A Minibinder Against a TPR Repeat-Containing Protein from Cyanobacteriota

Target, TPR repeat-containing protein (the sequence may be one domain of it): MDSLFIDSLLEDLKNPEQTVRDQATRKIWHIWFQQKGVHGLSMIERSQKLMDSGEIAEAEALLTELINDQPDFAEAWNRRAFLYYTTGEYSKSLRDCRMVIQINPVHFGALHGLGLCYVAMGEYVEAIRAFHRALEIQPYSQVNQKLILECTFRLN

Starting minibinder, 85 residues: MPDRLDLFTLFMKVYKLAKKIMRKTTSDDIKSTVRSIIRELKEKMLDFFDNNDDDDEDEEAIEELERLLKRSYKTLKKLREEVED

Every structure and every outcome below was computed by modelling; none was measured in an experiment.

1. Round 1 made two edits to the template, here the starting design: F8→L and I38→V. Predicted binding was about unchanged, so the template stayed as it was. F8, in the binder's first helix, had packed against target residues L135, Q145, I148 and L149; L8 kept only Q145 and L149. I38, in the second helix, had made slight contact with target F153, and V38 made none that lasted. The binder also shifted in its pose. R4 and L5 lost their contacts with Q142, P139 and Y140, while F11 and M12 gained contact with T152. Leucine is smaller than phenylalanine but still greasy, which may be why the exchange cost so little.

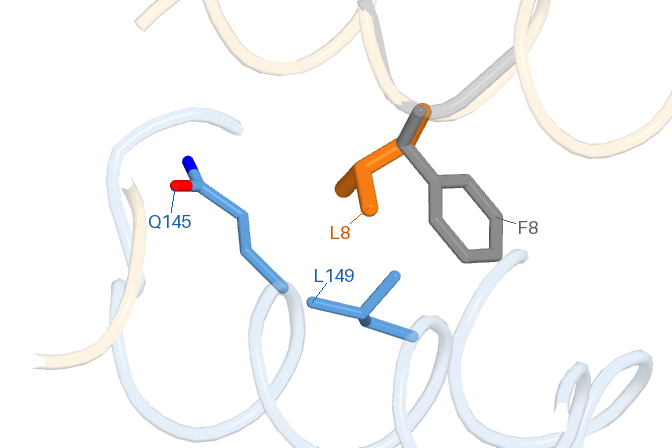
The F8→L edit, with the old binder laid onto the new pose: old side chain gray, new one orange, target residues Q145 and L149 blue. Each close-up shows one of several predicted models, with close polar atoms joined by dashes; the text counts only contacts that most of the models share.

2. Round 2 paired L5→Q with L46→F. The modelled interaction got weaker, and neither edit was kept. In the template, L5 on the first helix packed against target P139 and Y140, and L46 on the second helix packed against L149 and F153. The variant's placement was too uncertain for its new contacts to be read. Glutamine is polar and probably suits the greasy contact at position 5 less well, whereas phenylalanine at 46 stays greasy but is bulkier. The pair was tested together, so the loss cannot be assigned to either.

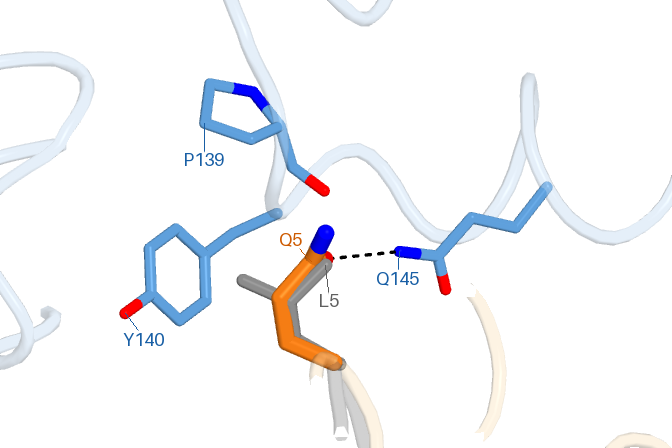
The L5→Q edit, with target residues P139, Y140 and Q145.

3. Round 3 combined F8→L with Y15→L. Computed binding went down, and the template was retained. F8 packed as described in round 1. Y15, further along the first helix, packed against target T152 and its side chain hydrogen-bonded to that residue's backbone. No trustworthy pose came out for the variant. Leucine's side chain cannot form a hydrogen bond, so losing that link may have contributed. F8→L had also been part of the neutral pair in round 1, which draws some suspicion towards position 15 without proving the point.

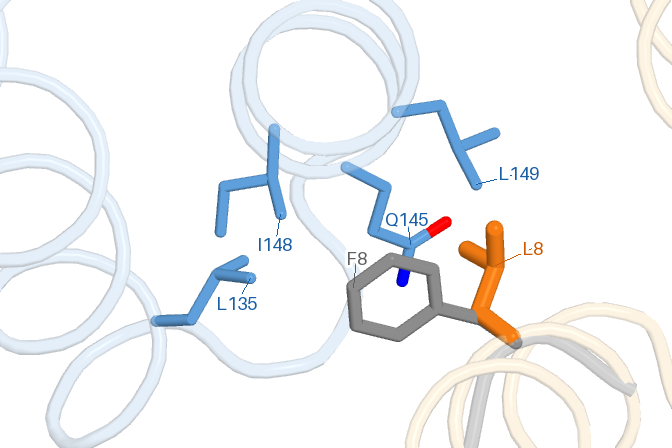
The F8→L edit, with the variant laid onto the earlier design's pose, and target residues L135, Q145, I148 and L149.

4. Round 4 introduced M12→Y and D54→I. Predicted binding was reduced, and both edits were dropped. M12, on the first helix, had packed against target I148; D54, in a loop, had hydrogen-bonded to Q142. The new contacts could not be read with any confidence. An isoleucine side chain cannot replace the hydrogen bond of an aspartate, and tyrosine is bulkier than methionine and carries a polar group. Either change could have hurt, and this round does not separate them.

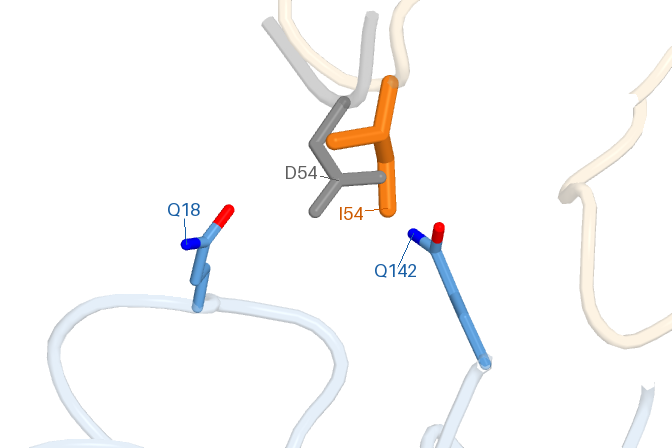
The D54→I edit, with the variant laid onto the earlier design's pose, and target residues Q18 and Q142.

5. Round 5 made a single edit, M12→L. The modelled interaction got stronger, and L12 was carried forward into a new template. The contacts do not explain why. M12 had packed against target I148, while L12 only grazed H132, and the hydrogen bond from D54 to Q142 disappeared from the model. On paper the interface lost contacts, yet the prediction improved. What can be said is that leucine keeps the position greasy.

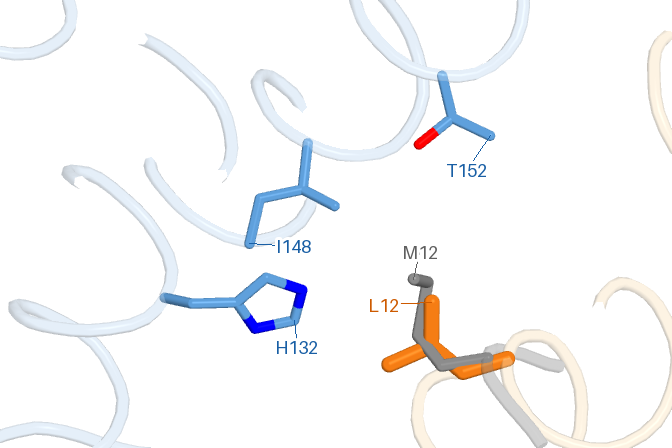
The M12→L edit, with target residues H132, I148 and T152.

6. Round 6 tested L46→N alone. Computed binding went down by a large margin, and L46 stayed. In the current template this second-helix leucine packed against target F153, an aromatic residue. The asparagine variant gave no dependable pose. Asparagine is polar, and a polar side chain is probably a poor partner for a greasy aromatic surface. Because nothing else changed, the drop belongs to this edit.

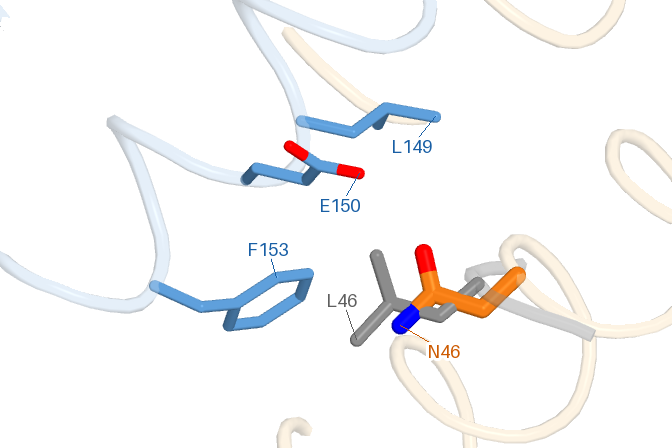
The L46→N edit, with target residues L149, E150 and F153.

7. Round 7 tested Y15→E, also alone. Predicted binding was greatly reduced, and the template kept its tyrosine. Y15 had been packing against target T152 and F153. With glutamate there, the model did not settle on a reliable arrangement. The likely reason is that the edit swapped an aromatic ring for a negative charge beside an aromatic target residue.

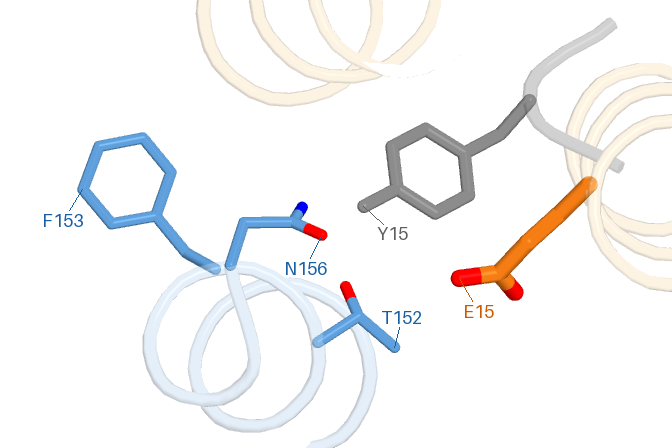
The Y15→E edit, with target residues T152, F153 and N156.

8. Round 8 joined L12→Y to L46→V. The modelled interaction became much weaker, and both leucines were kept. L12 had only grazed target H132, while L46 had packed against F153. The variant's own contacts could not be trusted. Valine is greasy but smaller than leucine, so it may fill the space at 46 less fully; tyrosine adds bulk and a polar group at 12. The blame remains shared between them.

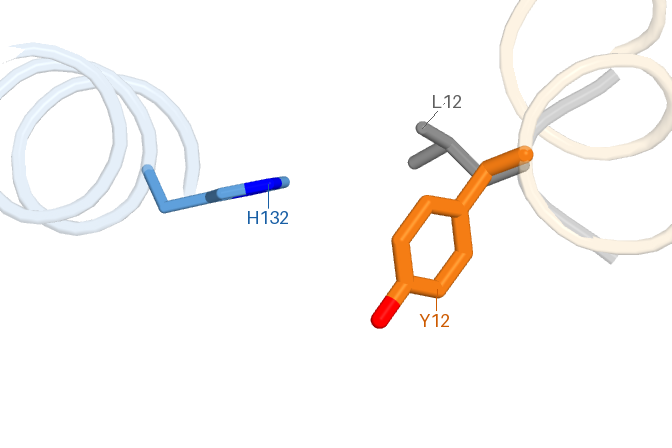
The L12→Y edit, with the variant laid onto the earlier design's pose, and target residue H132.

9. Round 9 changed two neighbours at the start of the first helix, R4→E and L5→M. Computed binding fell sharply, and neither was adopted. R4 had packed against target Q142, and L5 against P139 and Y140. The pose of the variant was unclear. Methionine is still greasy, so the reversal of charge at position 4 is the more drastic chemical change, but the two edits were never separated.

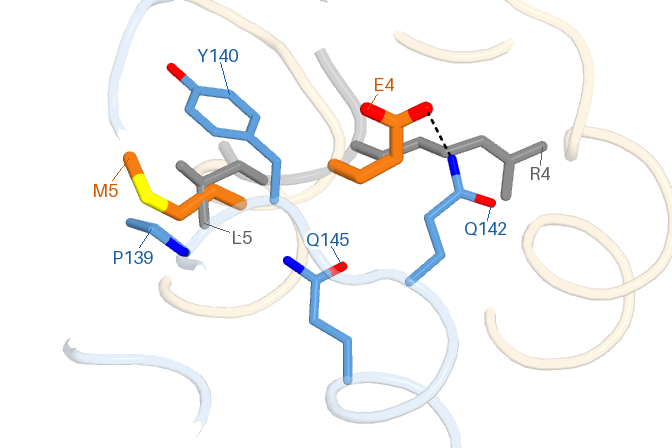
The L5→M and R4→E edits, with target residues P139, Y140, Q142 and Q145.

10. Round 10 made the edits K42→V and E59→P. Predicted binding was greatly improved, and both went into the new template. K42, on the second helix, had packed against target F153 alone; V42 packed against L149, T152 and F153. Nearby, I38 and R39 came into contact with N156, and the side chain of R39 hydrogen-bonded to that residue's backbone. F11, Y15 and L46 gave up their contacts with F153. Position 59, in the third helix, touched nothing on the target before or after. A small greasy side chain probably suits L149 and F153 better than a charged one, although this round alone cannot rule out a contribution from proline.

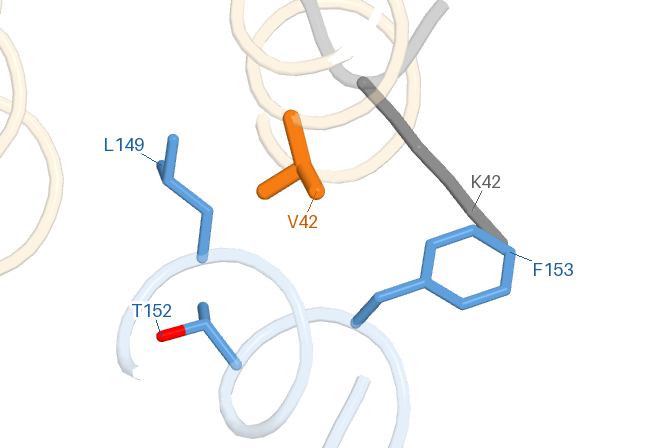
The K42→V edit, with target residues L149, T152 and F153.

11. Round 11 tested R39→Q. The modelled interaction was about as strong as before, and the template kept R39. The arginine had packed against target N156 and hydrogen-bonded to its backbone. Q39 hydrogen-bonded to N156 as well and also packed against F153. The backbone of R35 picked up a hydrogen bond to N156, while Y15 lost its own and E43 lost contact with F153. Both side chains are polar and can hydrogen-bond, which may explain the even result.

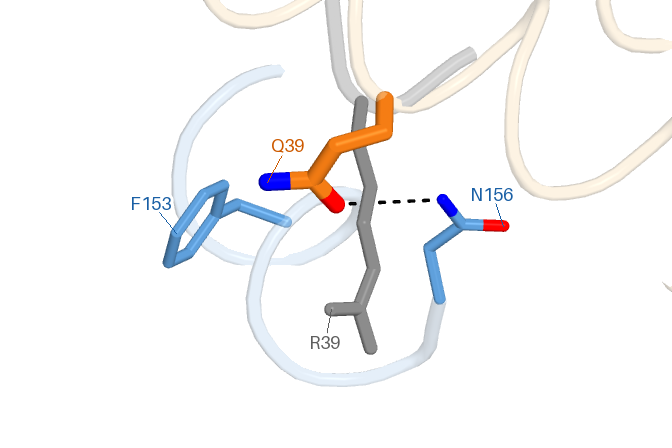
The R39→Q edit, with target residues F153 and N156.

12. Round 12 paired M22→K with D54→E. Computed binding went up, and both edits were carried forward. M22, on the first helix, had made no lasting contact; K22 hydrogen-bonded to target N156. In the loop, D54 had hydrogen-bonded to Q142, whereas E54 packed against Q18 and formed a salt bridge with R21. R35 also packed against N156. Opposite charges attract, so the new pairing with R21 is a plausible source of the gain, but K22 may deserve part or all of it.

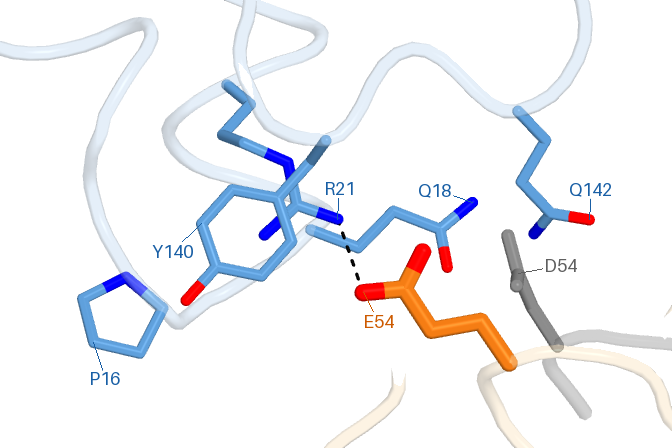
The D54→E edit, with target residues P16, Q18, R21, Y140 and Q142.

13. Round 13 tried M1→H and D55→E. Predicted binding stayed about level, and the template did not change. M1, in the loop at the start of the chain, touched nothing on the target, and nor did H1. D55 had only brushed target Q18, and E55 did the same. With the contacts and the charge at 55 both preserved, a flat result is unsurprising.

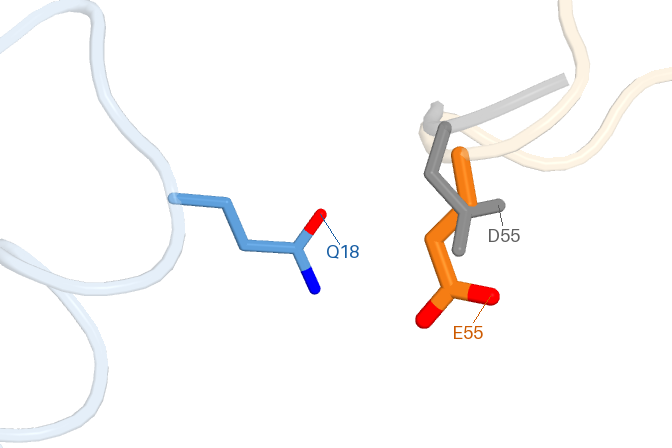
The D55→E edit, with target residue Q18.

14. Round 14 made one edit, V42→K. The modelled interaction became far weaker, and V42 stayed. The lysine kept contact with target F153 but lost L149 and T152. F11, Y15 and L46 moved back onto F153, while the hydrogen bonds from Y15 and K22 to N156 vanished, as did the contact between L12 and H132. Lysine's charge is probably a poor match for this greasy patch. Tested alone, the edit shows that valine itself matters here, whatever P59 contributes.

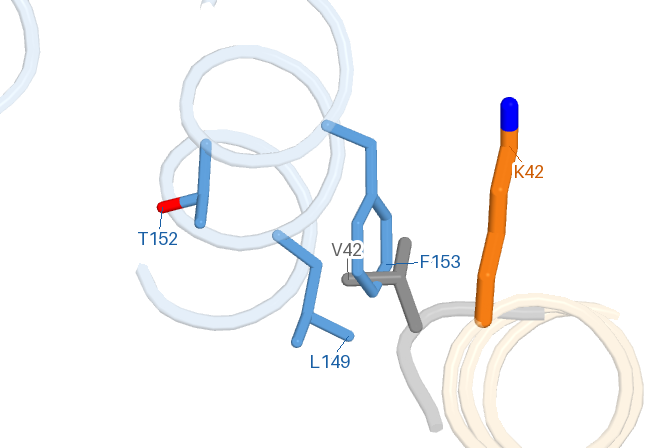
The V42→K edit, with target residues L149, T152 and F153.

15. Round 15 combined R4→Y with L46→A. Predicted binding was reduced, and neither edit was taken up. R4 had packed against target Q142 and hydrogen-bonded to it. Y4 made more contacts, packing against Y140, Q142 and Q145, with a side-chain hydrogen bond to the backbone of Y140. L46 had packed against K146, L149 and E150, but A46 only grazed L149. Alanine's small side chain offers little surface, which may outweigh what tyrosine gained, though the pair was not split.

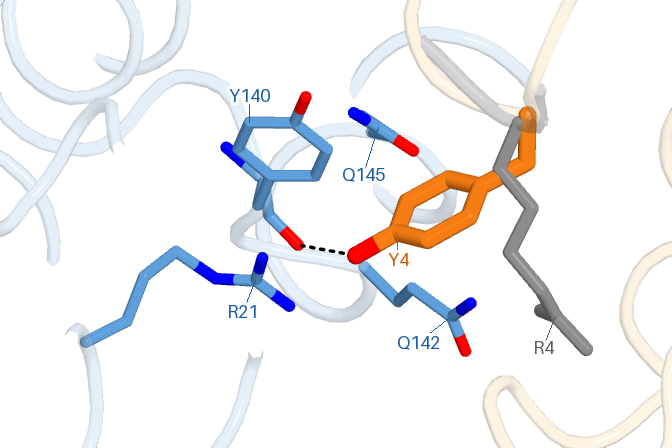
The R4→Y edit, with target residues R21, Y140, Q142 and Q145.

The best design overall was the round 12 template, which carries M12→L, M22→K, K42→V, D54→E and E59→P. Its predicted binding is far better than that of the starting design.

Best design: MPDRLDLFTLFLKVYKLAKKIKRKTTSDDIKSTVRSIIRELVEKMLDFFDNNDEDDEDPEAIEELERLLKRSYKTLKKLREEVED

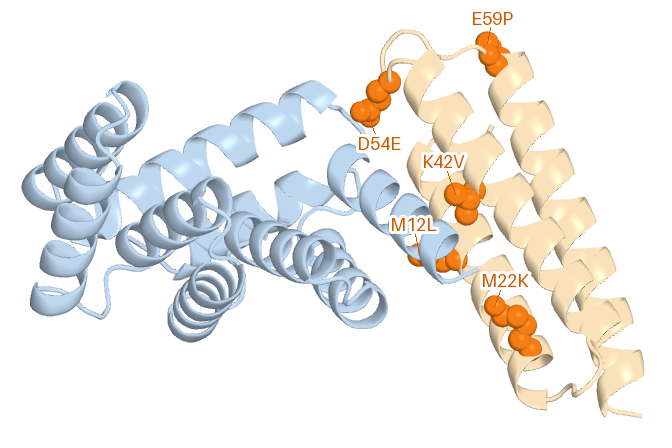
The whole complex, target pale blue and binder pale orange, with the side chains that differ from the starting design shown as orange spheres.

What this target wants from a binder, as far as the predictions go, is a greasy core with polar contacts around it. The core faces L149 and F153 on the target. Position 42 favors valine over lysine, the clearest lesson here. Position 46 favors leucine: asparagine alone was very damaging, and phenylalanine, valine and alanine each appeared in a losing pair. Position 15 favors tyrosine over glutamate, and leucine there also sat in a losing pair. Position 12 favors leucine over methionine, for reasons the contacts do not show, while tyrosine there was in two losing pairs.

Other positions are less certain. Leucine at 5 and arginine at 4 were never beaten, but their replacements were tested only in pairs. Position 8 may accept leucine in place of phenylalanine. Around the edge, the predictions favor glutamate at 54, facing R21, together with lysine at 22, facing N156, though their credit is shared. Position 39 accepts arginine or glutamine. F11, F49 and D50 also touch the target in the best model, D50 through a salt bridge with K146, but they were never edited.

Above all, the predictions advise against placing charged or strongly polar side chains in the core, and against judging an edit by its number of contacts alone.